A nanobody against a Streptomyces acyl carrier protein

The target is an acyl carrier protein from Streptomyces, possibly one domain of a longer chain. The site is a mostly helical surface formed by its N-terminal stretch and a segment farther along, mixing leucines with charged side chains. The binder is a 120-residue nanobody (VHH). All structures and binding outcomes here are computed, and none is measured.

Target sequence: MEELRLLPEHERRELVETLVVEEFRSALFMTPQDEFPLDTGFLDMGLTSLRLSEVKLSLEKKLECEISTAALFGHPTAGQLIDHLCA

Starting nanobody: QVQLQESGGGLVQPGGSLRLSCTASESVSIFGPAGWYRQISGKERELVARISSLGTRIDYSDSVKGRFTITRDNTKNTVYLQMNSLKRGDTAVYYCNAIVLYGSRLRNIWGQGTQVTVSS

Here is the predicted structure of the unmutated complex.
């Protein structure tokens, strides 16, 4: 997190977006060529609750922060999650 | 061990051009915000240009605006600096900096530096 806090806000947000999107691409078996929809619900994209929990743990490790279960399920799109993580 | 590899420095006449390249290791999962800094002899290191992870935001120092262009190719984990209309005052060691994801950790890494000399 120290690296993230040193960045200008726009760089930090874009890095968080990159991390979140790449984690969900991997979990959904998407290719780098696939456009990732920021406004589609994770479960509507076919992600199971178990797989979503695994993504949560991976993001917490990479971002060195806690993402509560309530925050994750209260922000069920990548765009909403990114907004929450950058607030 | 994650590294940045710089290339493209050298000797050039005033008004000339150089293109610097900086490539992150293949072991890097994400090549994040990156940029170029320079250290003119006897002065503190200063920002030259930075580019955000997706390339949507770019910052230049006033001294290089209109002459230098930063770009990135994330498929190659590489950032470039095109330096046009070079002046003697641009003589410096140029350092690449990037935030990368390596081994599930974010790392702030620096290259070894490449010398740019503008001289007639």
């Amino acid at each position: 997190m120290e690296e993230l806090r040193l960045l200008p806000e726009h760089e930090r947000r874009e890095l968080v977006e990159t991390l979140v999107v790449e984690e969900f691409r991997s979990a959904l078996f998407m290719t780098p060529q696939d456009e990732f929809p920021l406004d589609t619900g994770f479960l509507d994209m076919g992600l199971t609750s178990l797989r979503l929990s695994e993504v949560k743990l991976s993001l917490e490790k990479k971002l060195e922060c806690e993402i509560s279960t309530a925050a994750l399920f209260g922000h069920p799109t990548a765009g909403q999650l990114i907004d929450h993580l950058c607030a | 061990q994650v590294q940045l590899q710089e290339s493209g420095g050298g000797l050039v006449q005033p008004g000339g051009s150089l293109r610097l390249s900086c490539t992150a290791s293949e072991s890097v999962s994400i090549f994040g915000p990156a940029g170029w800094y320079r250290q003119i002899s006897g002065k503190e290191r200063e920002l030259v240009a930075r580019i955000s992870s997706l390339g949507t935001r770019i910052d230049y120092s006033d001294s290089v605006k209109g002459r230098f262009t930063i770009t990135r190719d994330n498929t190659k984990n590489t950032v470039y600096l095109q330096m046009n209309s070079l002046k003697r005052g641009d003589t410096a060691v140029y350092y690449c900096n990037a935030i990368v994801l390596y081994g599930s950790r974010l790392r702030n890494i620096w290259g070894q530096g490449t010398q740019v000399t503008v001289s007639s």

Numbering runs sequentially along each chain, without an antibody scheme. At the start, the nanobody's CDR1 lies against target L15, T18 and L19 and their neighbors, CDR2 meets target H10, E11 and E14, and CDR3 spans the target's N-terminus and its K61, K62 and E64. Every swap is in the nanobody, and each candidate is compared with the parent, the best design so far.

Candidate 1. The predicted effect of S29->R and S104->D on binding is strongly favorable. In CDR1, S29 has no steady partner, whereas R29 forms a salt bridge with target E22. In CDR3, D104 rests against target K61 as the serine does, now offering an opposite charge. Binder F31 also replaces I30 against target T18 and L19 and reaches L15. Charge pairing and this repacking may both contribute, and both swaps carry forward.

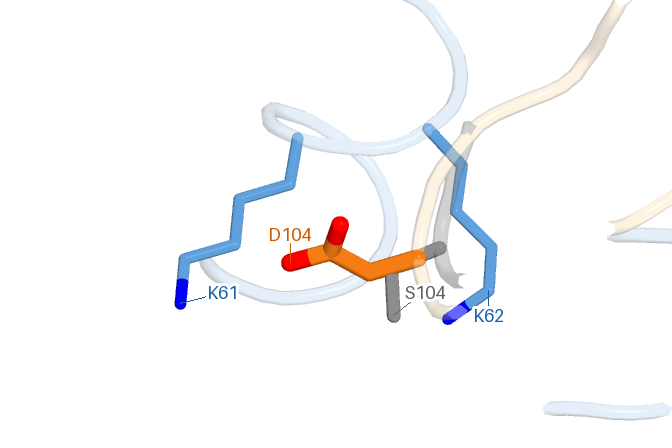
S104->D beside target K61 and K62, with the old side chain gray, the new one orange and the target's residues blue. Only one of the repeated predictions is pictured each time, with dashes for its possible hydrogen bonds; the discussion ignores those that don't recur across predictions.

Candidate 2. With S53->L, I99->F and N108->K, predicted recognition of the target improves over the parent. S53 in CDR2 lies against target E14, while L53 hydrogen-bonds to it through the backbone and leans on T18. In CDR3, I99 touches only target L7, but the broader F99 covers M1, E3, L4 and L7, plausibly burying more nonpolar surface. K108 keeps the asparagine's contact with target E3 without forming a salt bridge. The credit cannot be divided, and all three swaps join the parent.

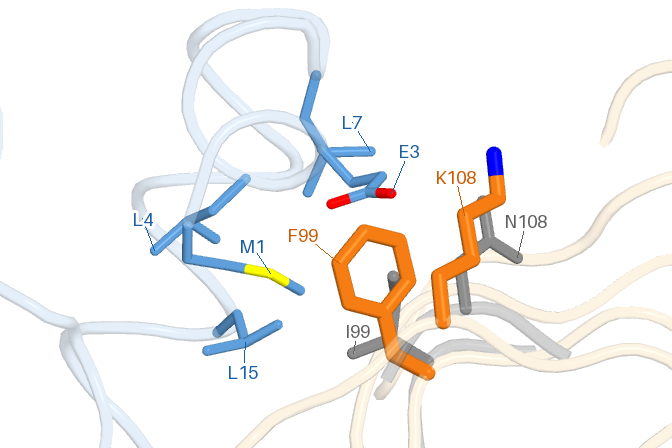
I99->F and N108->K with target M1, E3, L4, L7 and L15.

Candidate 3. Against the target, the F31->R and F99->V form is expected to perform far worse than the parent. R31 gives up the ring's contacts with target L15, T18 and L19 and pairs with E22, while binder R29 loses that same salt bridge. The smaller V99 keeps target L4 and L7 but lets go of M1 and E3. The design apparently sheds nonpolar contact merely to move an existing charge pair.

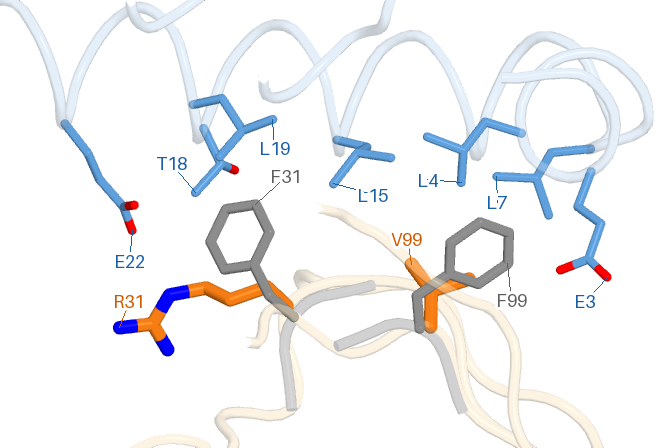
F99->V and F31->R with target E3, L4, L7, L15, T18, L19 and E22.

Candidate 4. The prediction is that L53->R and L106->K greatly weaken binding. The complex cannot be placed reliably, so the new contacts are unknown. In the parent, L53 lies on target T18, and L106 in CDR3 on target M1 and L15. Burying a charge on these largely nonpolar surfaces would be costly, which may explain the result.

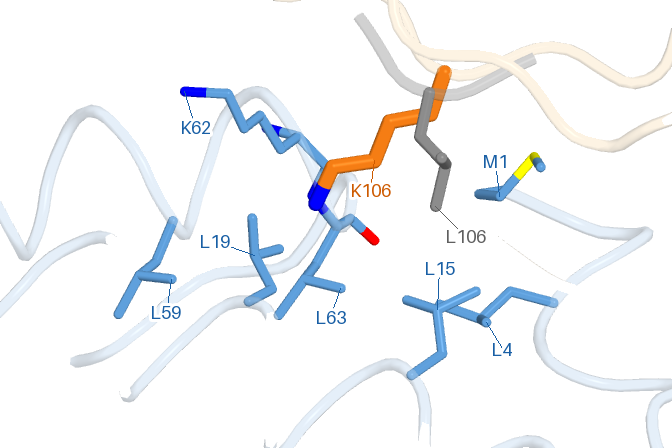
L106->K, laid onto the parent's pose, with target M1, L4, L15, L19, L59, K62 and L63.

Candidate 5. The computed effect of R29->N, R57->N and R107->Y is strongly detrimental. The short, neutral N29 loses the salt bridge to target E22. N57 in CDR2 keeps the arginine's hydrogen bond to target H10 and adds one to E11, while position 107 in CDR3 only grazes target M1 with either side chain. Binder P33 and L106 also lose touch with target E11 and L15, respectively. The missing salt bridge is a likely contributor, though it is not isolated.

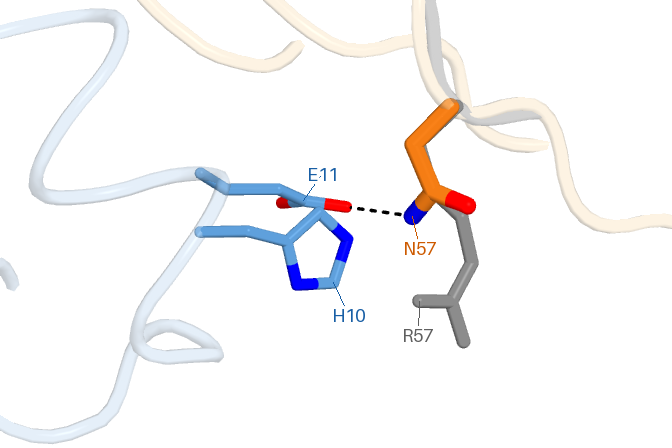
R57->N beside target H10 and E11.

Candidate 6. In the L54->F and D104->T variant, modelled recognition is much poorer than in the parent. There, D104 now shows a salt bridge with target K61; T104 loses it, while keeping a backbone hydrogen bond with K62. In CDR2, F54 reaches target T18 but drops the leucine's backbone hydrogen bond to E14, and binder S52, L53 and T56 lose their bonds to E14 too. The ring may displace the loop that holds this glutamate.

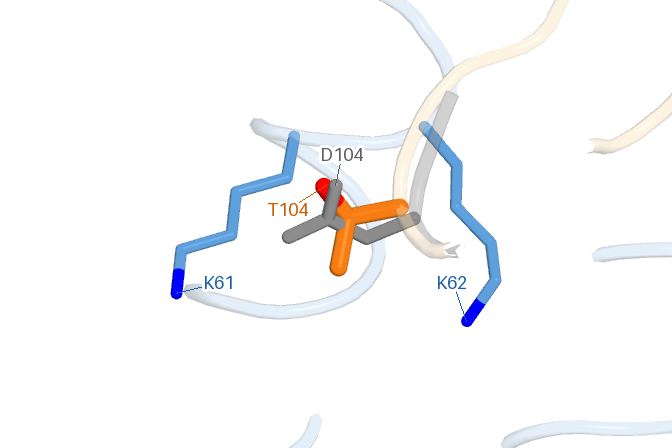
D104->T beside target K61 and K62.

Candidate 7. The S52->P and D104->Q form is predicted to perform worse than the parent. Proline lacks the hydroxyl of S52 in CDR2, and that position's hydrogen bond to target E14 disappears, along with the backbone bonds from binder L53 and L54. Q104 still touches target K61 and hydrogen-bonds to K62, but a neutral amide cannot retain the salt bridge. Either change could account for the decline.

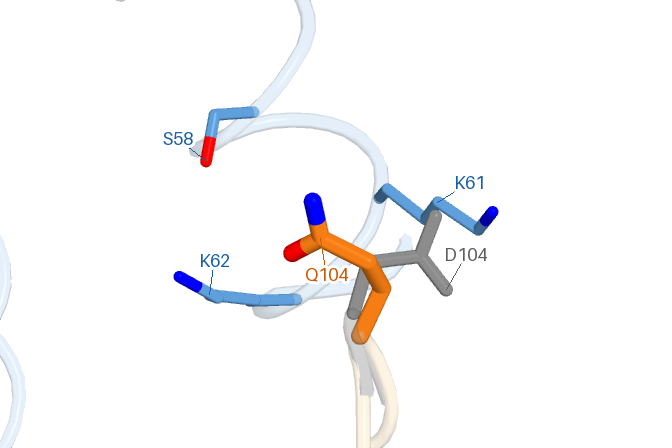
D104->Q with target S58, K61 and K62.

Candidate 8. My expectation from the model is that G32->S and R105->P sharply weaken binding. No dependable arrangement of the complex emerges. In the parent, G32 in CDR1 just brushes target L15, and R105 in CDR3 pairs with target E64. Proline removes that charge and restricts the backbone, while serine may disturb a loop shape that needs glycine, but neither explanation can be checked.

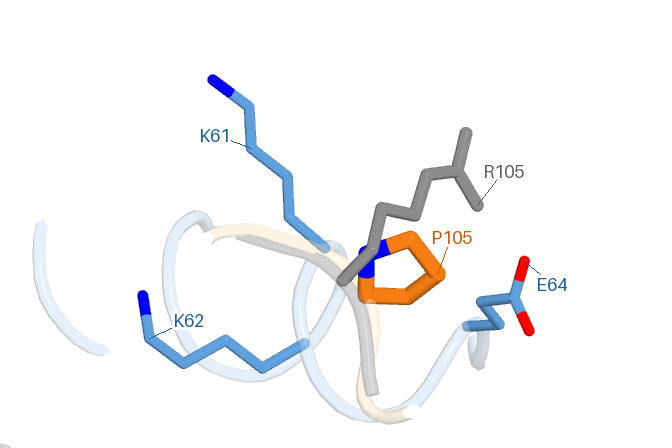
R105->P with target K61, K62 and E64.

Candidate 9. The modelled effect of P33->R and D59->E on binding is very unfavorable. P33 in CDR1 fits against target L7 and E11, whereas R33 hardly reaches E11, despite their opposite charges. E59 in CDR2 escapes the aspartate's unfavorable closeness to target E11 but finds no partner. Binder R50 also loses its salt bridge with E11, so the pair seems to disrupt more than it relieves.

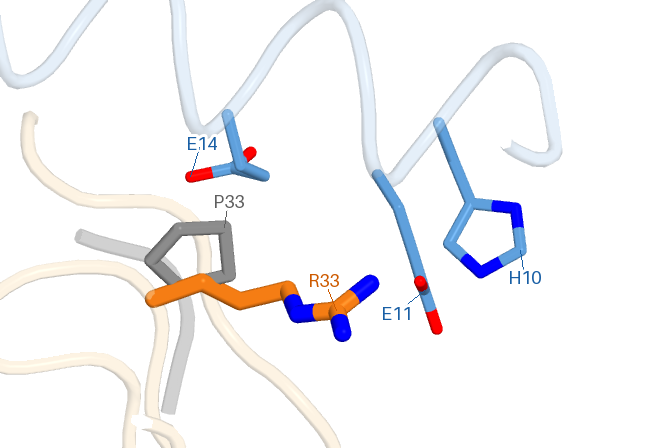
P33->R, with the parent laid onto the new pose, beside target H10, E11 and E14.

Candidate 10. With S52->D and L53->F, predicted recognition falls far below the parent's. D52 replaces a hydrogen bond to target E14 with a nearby negative charge, which should repel it. F53 stays on target T18 but loses the backbone bond to E14, and the bond from binder T56 goes as well. An acid appears ill suited to a loop that cradles a carboxylate.

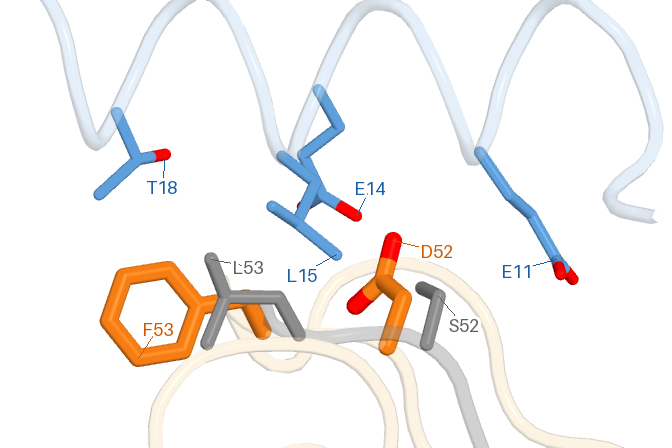
L53->F and S52->D with target E11, E14, L15 and T18.

Candidate 11. Against the target, the L54->Y and D59->M form is computed to perform much worse than the parent. Y54 still touches target E14, but the hydrogen bonds to it from binder positions 52, 53 and 54 vanish. M59 removes the like charge near target E11 and makes no lasting contact. As in candidate 6, a ring at position 54 coincides with a looser hold on E14.

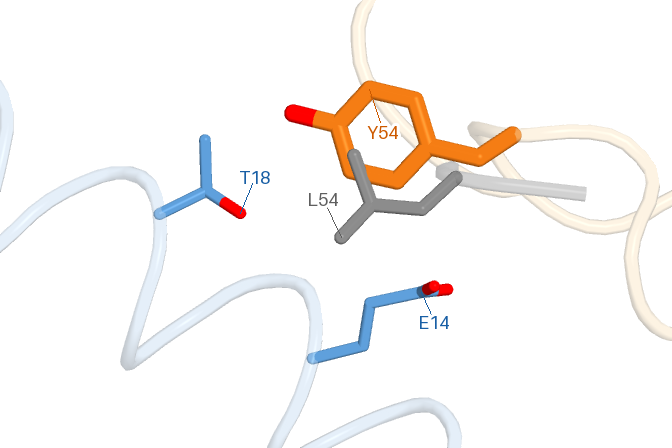
L54->Y beside target E14 and T18.

Candidate 12. I expect from the prediction that L53->F and L106->F weaken binding substantially. F53 preserves the leucine's backbone bond to target E14 and its contact with T18. F106 leaves target M1, keeps L15 and adds L4, L19 and K62, while binder K108 loses target E3. These contacts do not explain so large a decline; touching more residues need not mean a better fit.

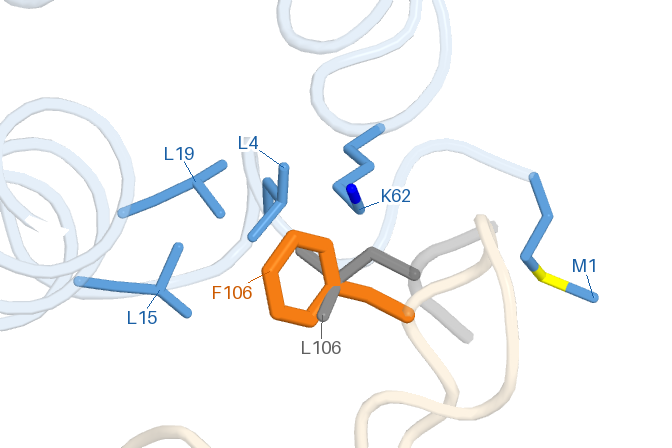
L106->F among target M1, L4, L15, L19 and K62.

Candidate 13. The predicted effect of L101->I and Y102->I, both in CDR3, is favorable. I101 rests against target K62 just as the leucine does, and position 102 has no persistent partner before or after. The contacts leave the gain unexplained, although branching close to the backbone might steady the loop. Both swaps pass into the parent.

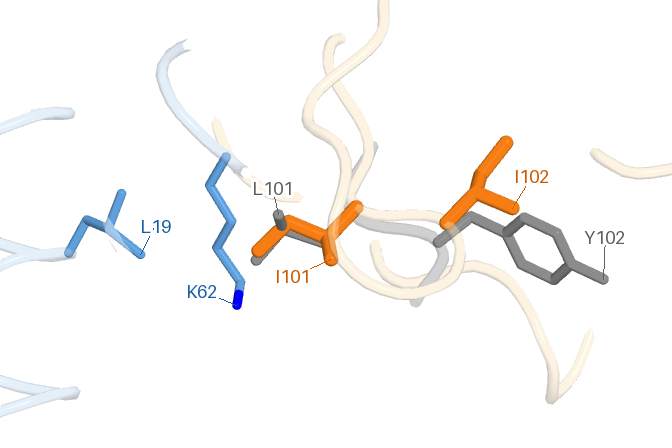
L101->I and Y102->I with target L19 and K62.

Candidate 14. In the R29->G and F31->P variant, recognition is predicted to be far poorer than in the parent. Glycine gives up the salt bridge with target E22, and P31 keeps only L19 from the patch that the phenylalanine covers. Binder F99 picks up target L15, but binder S52 and L54 lose their hydrogen bonds to E14. Changes in CDR1 thus seem to unsettle CDR2 as well.

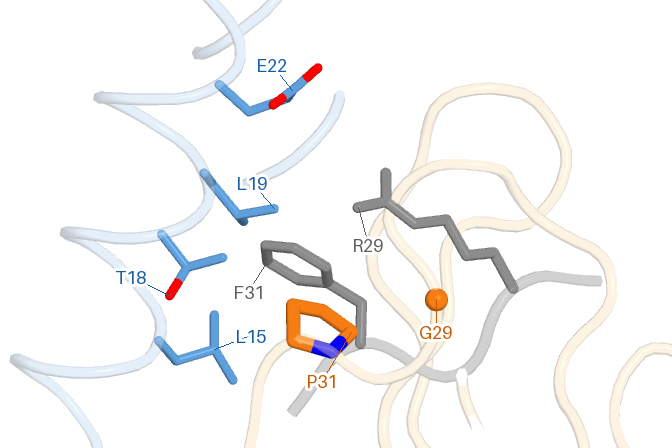
F31->P and R29->G with target L15, T18, L19 and E22.

Candidate 15. The I101->Q and K108->T form is modelled as performing far worse than the parent. Q101 scarcely meets target K62, where isoleucine presumably suits the lysine's hydrocarbon stem. T108 trades the lysine's contact with target E3 for a backbone hydrogen bond, removing a positive charge near that acid. Binder F99 also exchanges target M1 for L15, suggesting that CDR3 sits differently.

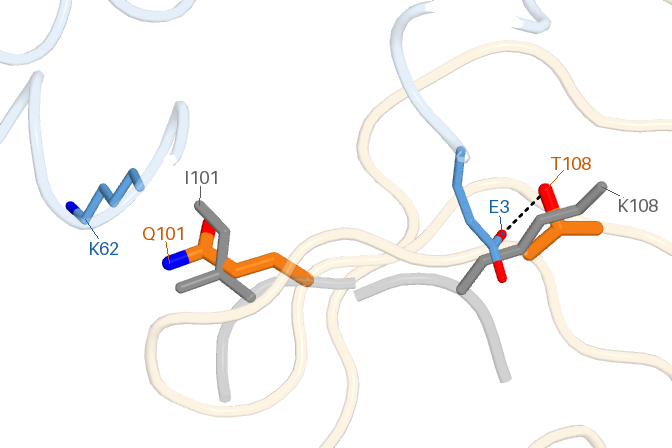
K108->T and I101->Q with target E3 and K62.

Candidate 16. The forecast is that F31->L, L54->F and F99->Y greatly weaken binding. The model settles on no trustworthy binding mode. The swaps shrink the side chain over target L15, T18 and L19, put a ring beside target E14 and add a hydroxyl near target L4 and L7. Any of these could be responsible.

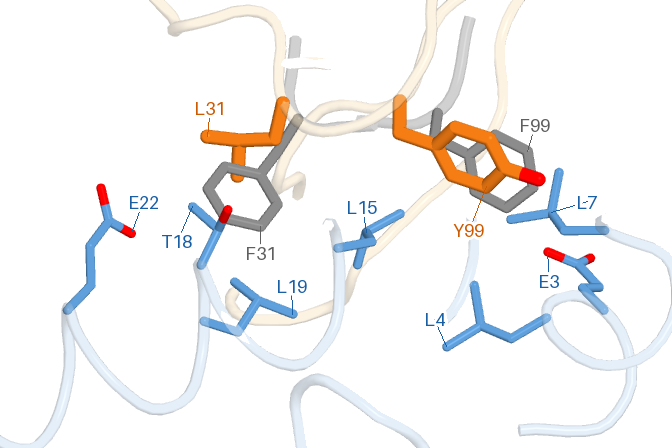
F99->Y and F31->L with target E3, L4, L7, L15, T18, L19 and E22.

Candidate 17. The computed effect of L54->R and F99->I on binding is detrimental. R54 retains the leucine's contact and backbone bond with target E14 but gains no salt bridge. I99 keeps only target L7, giving up M1, E3 and L4, and binder L106 loses target L15. Reduced nonpolar coverage is the likelier cause, consistent with candidates 2 and 3.

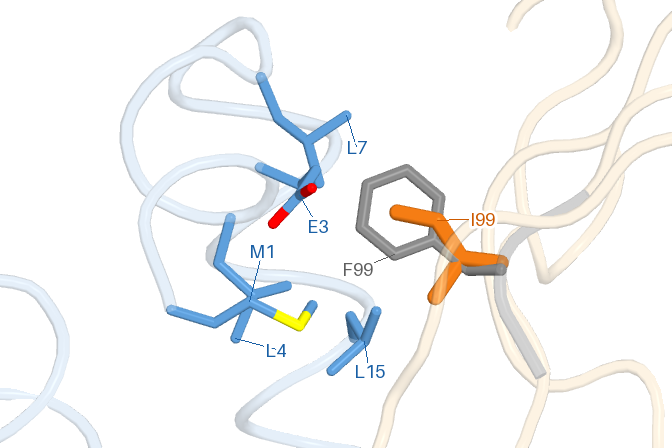
F99->I with target M1, E3, L4, L7 and L15.

Candidate 18. With F31->P and S52->D, expected recognition is much poorer than in the parent. P31 holds target L15 but loses T18 and L19. D52 again sets an acid against target E14 in place of a hydrogen bond, and binder L54 and T56 lose their bonds to it. The salt bridge from binder D104 to target K61 also disappears, so the disturbance appears to reach all three loops.

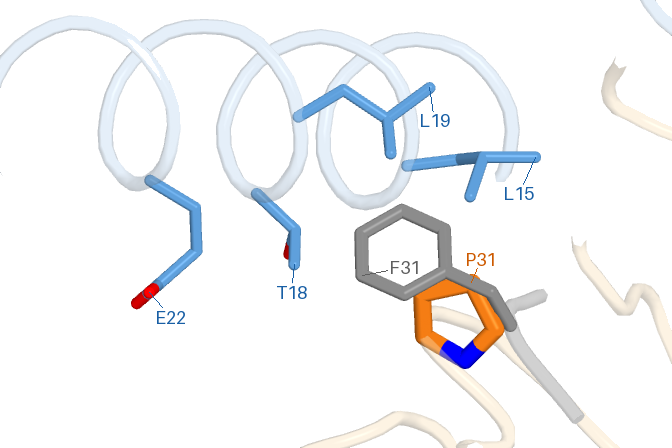
F31->P with target L15, T18, L19 and E22.

The best design overall is candidate 13, which carries S29->R, S53->L, I99->F, L101->I, Y102->I, S104->D and N108->K. It has a confidently modelled interface and is predicted to bind far better than the starting nanobody.

Final nanobody: QVQLQESGGGLVQPGGSLRLSCTASESVRIFGPAGWYRQISGKERELVARISLLGTRIDYSDSVKGRFTITRDNTKNTVYLQMNSLKRGDTAVYYCNAFVIIGDRLRKIWGQGTQVTVSS

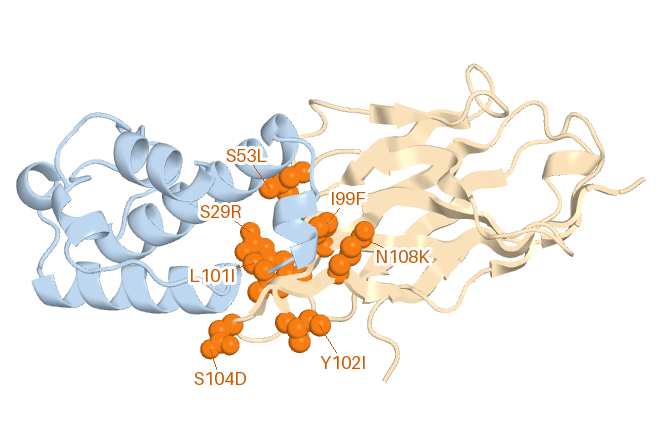
The whole final complex, with the target pale blue, the binder pale orange and the side chains that differ from the start as orange spheres.

The predictions favor nonpolar coverage of this target's leucines, flanked by matched charges, though every candidate combines swaps and so single-position preferences remain inferences. They favor phenylalanine at binder 31 over target L15, T18 and L19, and at binder 99 over target M1, E3, L4 and L7, with aliphatic side chains at binder 53, 101 and 106 and proline at 33. The favored charge pairs are binder R29 with target E22, binder R50 with target E11, and binder D104 with target K61. Target E14 appears to want hydrogen-bond donors, supplied by binder S52 and T56 and the backbone of L53 and L54.

The predictions disfavor designs with an acid or proline at binder 52, a ring at 53 or 54, smaller side chains at 31 or 99, or a charge or extra bulk at 106. Both candidates that remove the like-charge approach of binder D59 to target E11 also fare poorly in the models, so relieving it is not worth disturbing the bonds nearby.